# Side-chain substitutions in a minibinder against ribosomal protein uS11

The target is the bacterial small ribosomal subunit protein uS11.

Target sequence: MAKGKKVKAKVKKKKKLHVPVGRLFVTSTYNNTVITLTDVDGNVLSWSSGGHIGYKGARKATAFSAQQAAEKLIDLALSQFQMKKLSIMSKGPGLGREPVIRSFQGSPIEVTSIKDVTPRPHNGTRDRSIKRK

Starting binder sequence: SEEEYYAELEEFQEEFEGQPANPEMLRALRRYLRRLERRPEKNDPVQMLIDILKILIETVEELVAEKENQ

All structures and outcomes described here are computed predictions rather than measurements.

## 1. Tyr5→Phe

Introducing Tyr5→Phe gives no shift in predicted binding. Tyr5, in the binder's first helix, only grazes target His52, and phenylalanine finds no stable partner, so little appears to be at stake. The starting design remains the incumbent, the best design so far and the basis of the next variant.

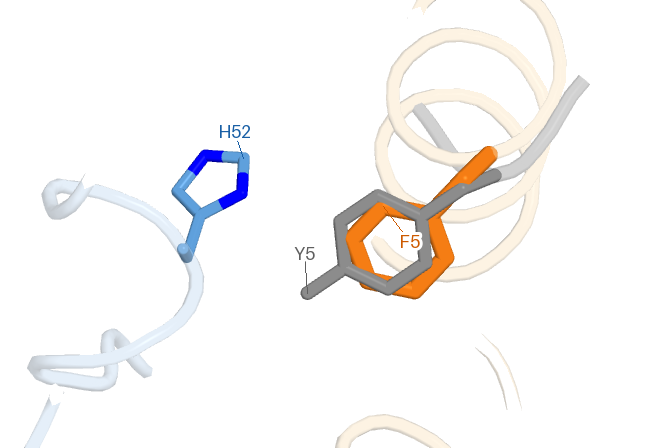
Tyr5→Phe beside target His52, with the old side chain in gray, the new one in orange and target residues in blue. Here and below, any dashes link polar atoms that lie close in one sampled model; the text follows the consensus of the predictions, so the two can differ.

## 2. Asp44→Glu/Met48→Leu/Glu62→Asp

On this prediction, Asp44→Glu/Met48→Leu/Glu62→Asp would make binding no different. In the third helix, Glu44 gains a salt bridge to target Lys60, Leu48 adds target Tyr55 to the existing Gly51 contact, and Asp62 preserves the bridge to target Lys91. The added contacts bring no evident benefit, and the incumbent stands.

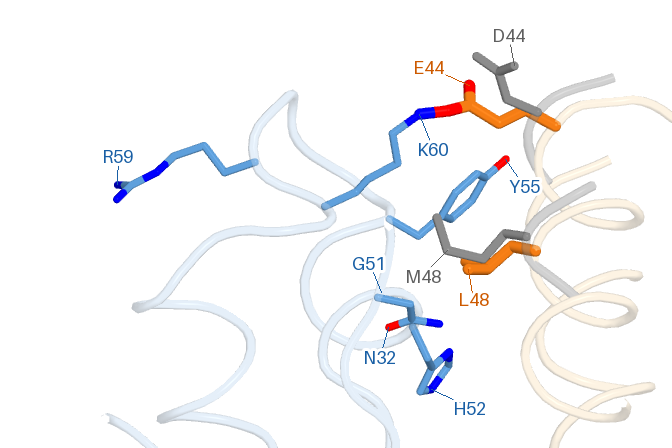
Met48→Leu and Asp44→Glu with target Gly51, Tyr55 and Lys60.

## 3. Gln13→Arg/Phe16→Tyr

It seems that Gln13→Arg/Phe16→Tyr, placed in the incumbent, is inconsequential for modelled binding. Like glutamine, Arg13 lies against target Trp47 and hydrogen-bonds to its backbone. Tyr16, also in the first helix, extends its packing from target Val44 to Thr36 and Trp47, but neither substitution is retained.

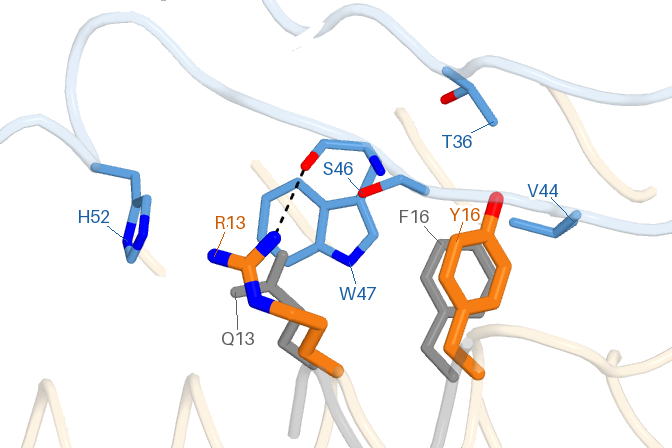
Gln13→Arg/Phe16→Tyr with target Thr36, Val44 and Trp47.

## 4. Asp51→Glu

With Asp51→Glu introduced, predicted affinity holds steady. Asp51 in the third helix has no lasting target contact, and the longer glutamate merely brushes target Asn31 and Asn32. The position appears peripheral, and aspartate stays.

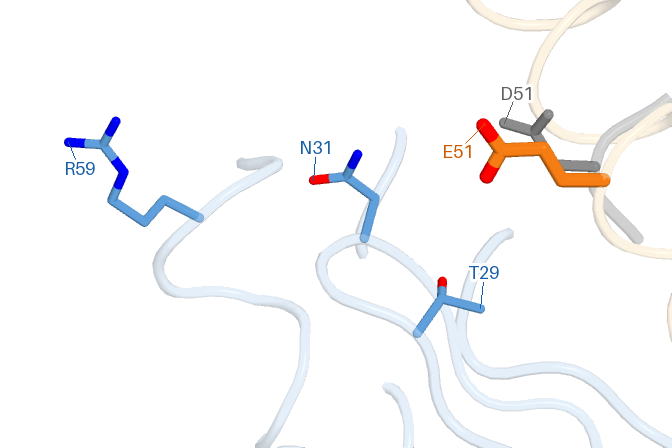
Asp51→Glu with target Thr29, Asn31 and Arg59.

## 5. Glu17→Ser

When Glu17→Ser is tried, binding is essentially unchanged according to the model. This loop glutamate rests against target Leu45 and Ser46 and hydrogen-bonds to the latter, whereas serine bonds to the Leu45 backbone. Elsewhere, binder Ala21 gains a backbone hydrogen bond with target Gly42, and binder Met48 meets target His52. Gains and losses may cancel, and the variant is set aside.

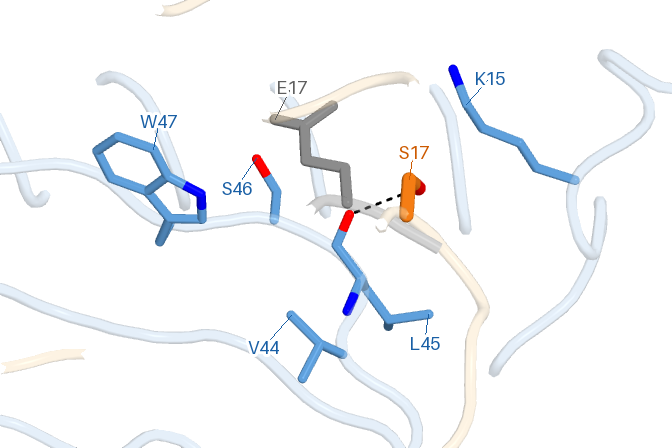
Glu17→Ser with target Leu45 and Ser46.

## 6. Tyr5→Asp/Leu63→Ser

Tyr5→Asp/Leu63→Ser merits a look because it impairs predicted binding. Position 5 loses its marginal contact with target His52. In the third helix, position 63 exchanges packing against target Phe25 for contact with Gly42 and a hydrogen bond to its backbone. Binder Glu2 and Lys67 gain hydrogen bonds to target Tyr55 and Asn43, respectively, but binder Gln19 loses its backbone pairing with target Val44. The lost packing and pairing plausibly outweigh the polar gains, although neither substitution can be blamed alone. Both are discarded.

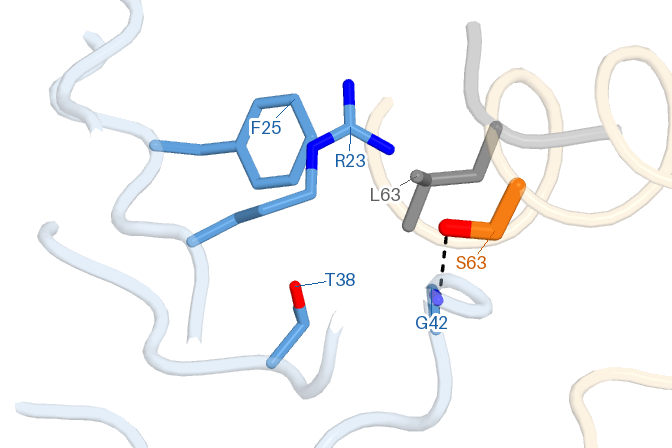
Leu63→Ser with target Phe25 and Gly42.

## 7. Glu58→Asp/Glu62→Gln

Introducing Glu58→Asp/Glu62→Gln produces no appreciable shift in computed binding. Both third-helix glutamates form salt bridges with target Lys91. Asp58 keeps its bridge, while neutral Gln62 settles against target Phe25, suggesting that one acidic partner suffices for the lysine. The starting design is still the incumbent.

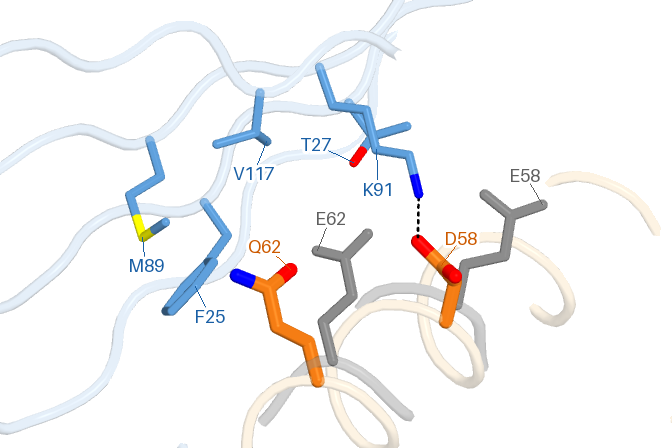
Glu58→Asp/Glu62→Gln with target Phe25 and Lys91.

## 8. Gly18→Leu

On this prediction, Gly18→Leu would make binding stronger. Gly18, in the binder's short strand, offers only a backbone hydrogen bond to target Val44. Leucine keeps this bond, adds another with target Leu45, and lays its side chain against target Leu45 and Phe81. The binder also shifts, bringing its Tyr5 and Met48 onto target Ile53 and giving its Phe16 a backbone hydrogen bond to target Trp47.

The gain probably reflects longer strand pairing and the covering of a hydrophobic patch that glycine cannot reach, though the repositioning may contribute. This variant becomes the incumbent.

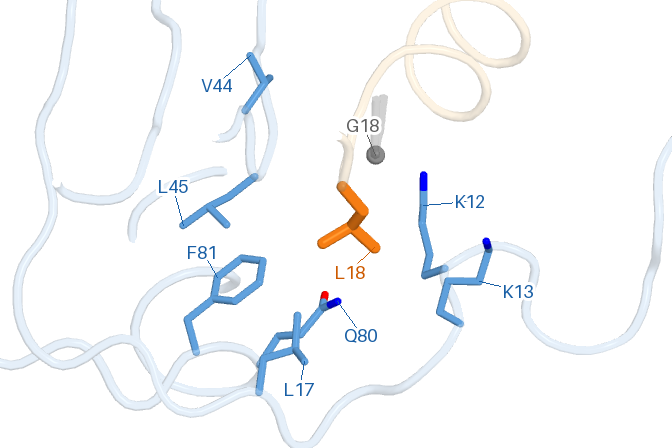
Gly18→Leu with target Val44, Leu45 and Phe81.

## 9. Leu56→Phe

It seems that Leu56→Phe, placed in the incumbent, is favorable to predicted binding. Both side chains reach from the third helix to target Trp47, so the contacts alone do not explain the gain. An aromatic ring may fit the broad indole surface better. Phe56 is carried forward.

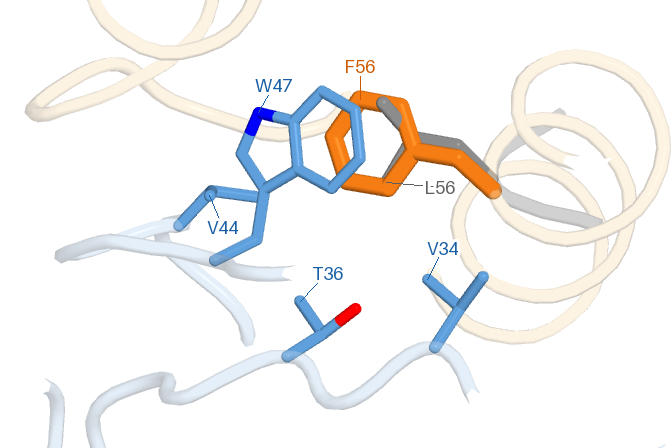
Leu56→Phe with target Val34, Thr36, Val44 and Trp47.

## 10. Phe12→Met/Glu17→Ser

With Phe12→Met/Glu17→Ser introduced, computed affinity rises. Met12 preserves the first helix's packing against target Trp47, while Ser17, like the incumbent's glutamate, only skims the target strand around Leu45. Binder Gln13 gains a backbone hydrogen bond to target Trp47, and binder Phe56 reaches target Val44.

Flexible methionine may let its neighbors settle more closely. However, Glu17→Ser is neutral alone only on the evidence of an earlier background, so the credit cannot be divided securely. Both substitutions are kept.

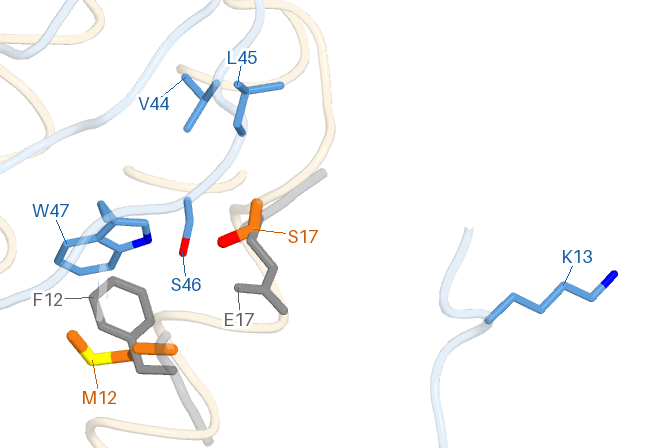
Phe12→Met/Glu17→Ser with target Val44, Leu45, Ser46 and Trp47.

## 11. Ala21→Gly

When Ala21→Gly is tried, binding drops according to the model. This loop position loses its backbone hydrogen bond with target Gly42, binder Leu18 and Gln19 lose theirs with target Val44, and binder Gln13 loses its bond to target Trp47. New contacts with target Ile53, Ser48 and Gly42 from other positions do not compensate. Glycine's conformational freedom probably loosens the adjoining strand, and alanine is retained.

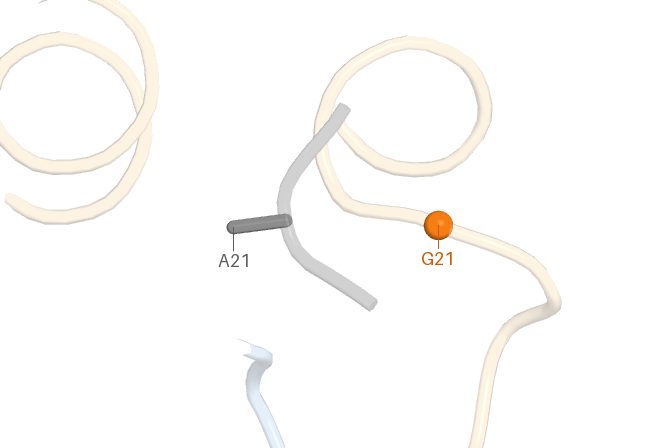
Ala21→Gly, with the old binder superposed on the new pose and no target residue near enough to draw.

## 12. Glu15→Gln/Asp44→Gly/Pro45→Tyr

Glu15→Gln/Asp44→Gly/Pro45→Tyr merits a look because it does not move predicted binding. Position 15 stays out of contact, Gly44 only just reaches target Ile53, and Tyr45 lies against that isoleucine as proline does. The start of the third helix appears tolerant, and the incumbent is unchanged.

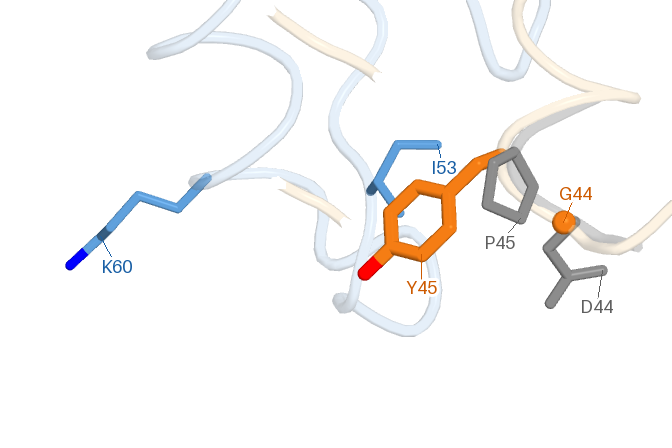
Asp44→Gly and Pro45→Tyr with target Ile53 and Lys60.

## 13. Leu63→Tyr

Introducing Leu63→Tyr gives a decline in predicted binding. Tyrosine maintains the contact with target Phe25 and also meets Gly42, hydrogen-bonding to its backbone, but binder Thr59 parts from target Thr36. The bulky ring may displace the preceding helical turn. As in the serine variant, a bond to target Gly42 accompanies a poorer prediction, suggesting that nonpolar fit matters more here. Tyrosine is not kept.

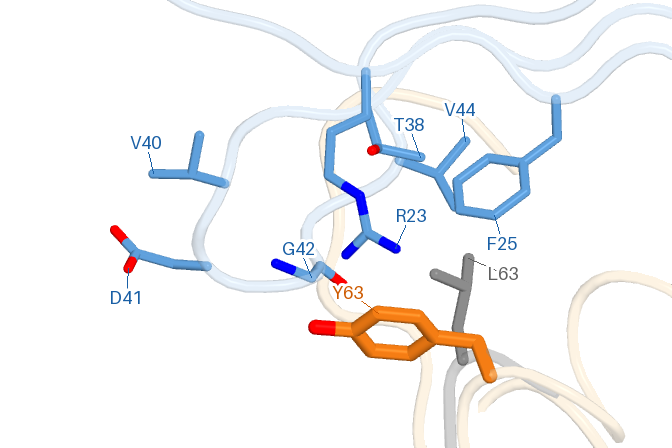
Leu63→Tyr with target Phe25, Thr38 and Gly42.

## 14. Glu15→Gln/Glu62→Arg

On this prediction, Glu15→Gln/Glu62→Arg would leave binding much the same. Gln15 again has no stable partner. Charge reversal at position 62 removes the salt bridge to target Lys91, leaving a glancing contact with Val117. Binder Glu58 takes over the bridge, which may explain the tolerance. The incumbent stands.

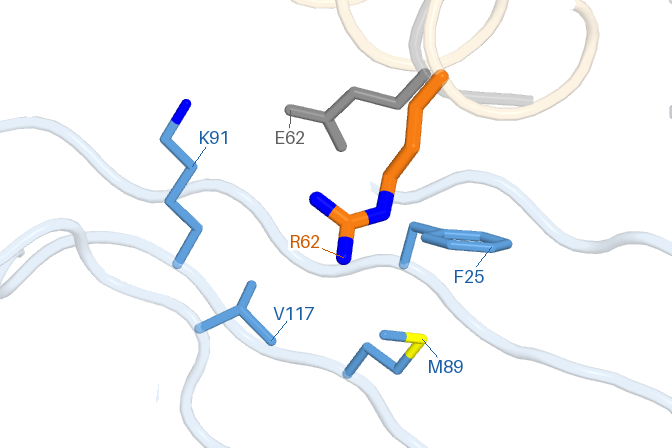
Glu62→Arg with target Lys91 and Val117.

## 15. Glu15→Met/Pro20→Thr/Ile52→Val

It seems that Glu15→Met/Pro20→Thr/Ile52→Val is inconsequential for computed binding. Met15 remains unengaged, and Thr20 in the strand, like proline, scarcely reaches target Asn43. Val52 in the third helix retains target Trp47 and Ser49 and adds Val34. This packing may offset the hydrogen bonds lost by binder Tyr5 and Gln13. None of the substitutions is adopted.

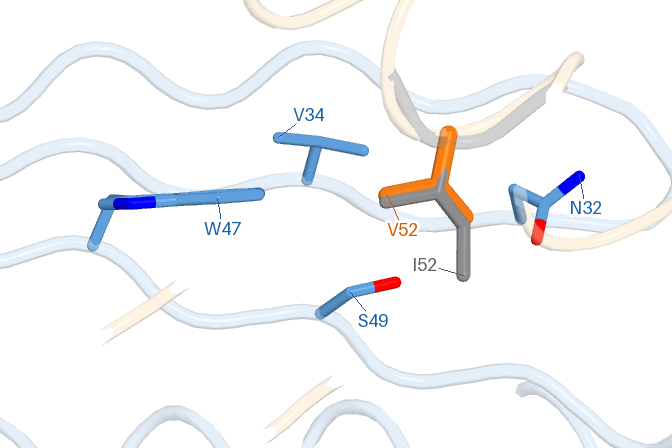
Ile52→Val with target Val34, Trp47 and Ser49.

## 16. Pro45→Tyr

With Pro45→Tyr introduced alone, predicted affinity holds steady. Tyrosine replaces proline against target Ile53, while binder Tyr5 loses contact with that residue. The larger ring seems to offer no net advantage, and proline stays.

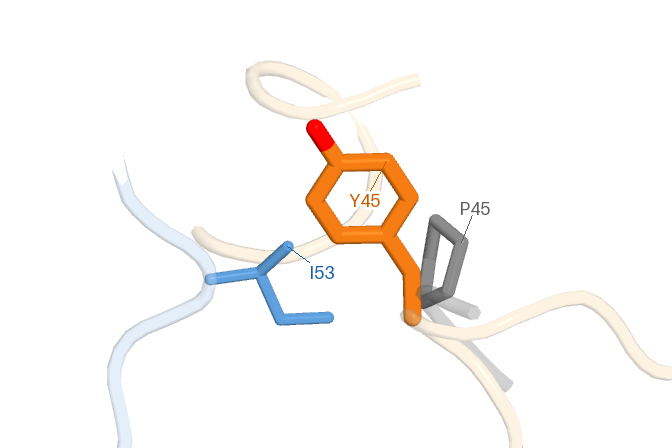
Pro45→Tyr with target Ile53.

## 17. Ser1→Gly/Glu2→Asp/Leu63→Ile

When Ser1→Gly/Glu2→Asp/Leu63→Ile is tried, binding rises according to the model. Position 1 makes no stable contact in either form. Asp2, in the first helix, rests against target Ile53, which glutamate only grazes. Ile63 keeps target Phe25 and adds Gly42, consistent with a preference for a medium-sized aliphatic side chain, although its contribution is not isolated. All three substitutions are kept.

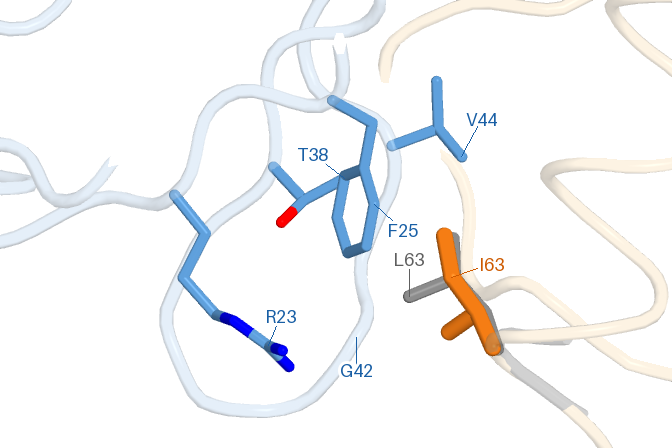
Leu63→Ile with target Phe25 and Gly42.

## The final design and what uS11 wants from a binder

The best design is variant 17, which carries Ser1→Gly/Glu2→Asp/Phe12→Met/Glu17→Ser/Gly18→Leu/Leu56→Phe/Leu63→Ile. Its predicted binding is far better than that of the starting design, and its interface is modelled with confidence.

Final binder sequence: GDEEYYAELEEMQEEFSLQPANPEMLRALRRYLRRLERRPEKNDPVQMLIDILKIFIETVEEIVAEKENQ

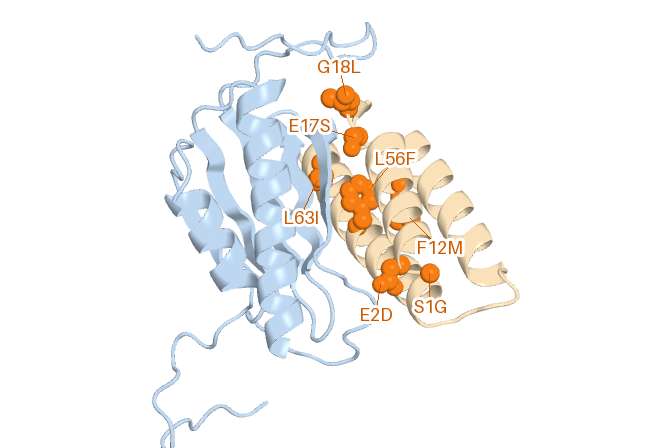
The final complex, with the target in pale blue, the binder in pale orange and side chains that differ from the start as orange spheres.

The predictions favor a binder that pairs its backbone with an exposed target strand and surrounds that pairing with hydrophobic side chains. Binder Leu18, Gln19 and Ala21 supply the backbone bonds to target Gly42, Val44 and Leu45, and leucine at position 18 also covers target Phe81. Target Trp47 is best served by an aromatic residue at binder position 56, supported by nonpolar Met12 and Ile52. Binder Ile55 covers target Thr27 and Val34, while binder Thr59 and an aliphatic residue at position 63 meet target Phe25.

At the margins, binder positions 2, 5, 45 and 48 gather around target Ile53 and tolerate some variation. Binder Glu66 pairs with target Arg23, and one acidic residue at binder position 58 or 62 appears sufficient for target Lys91.

The predictions disfavor glycine at binder positions 18 and 21, as well as tyrosine and possibly serine at position 63. They give little reason to add peripheral polar contacts, especially at the expense of strand pairing or hydrophobic packing.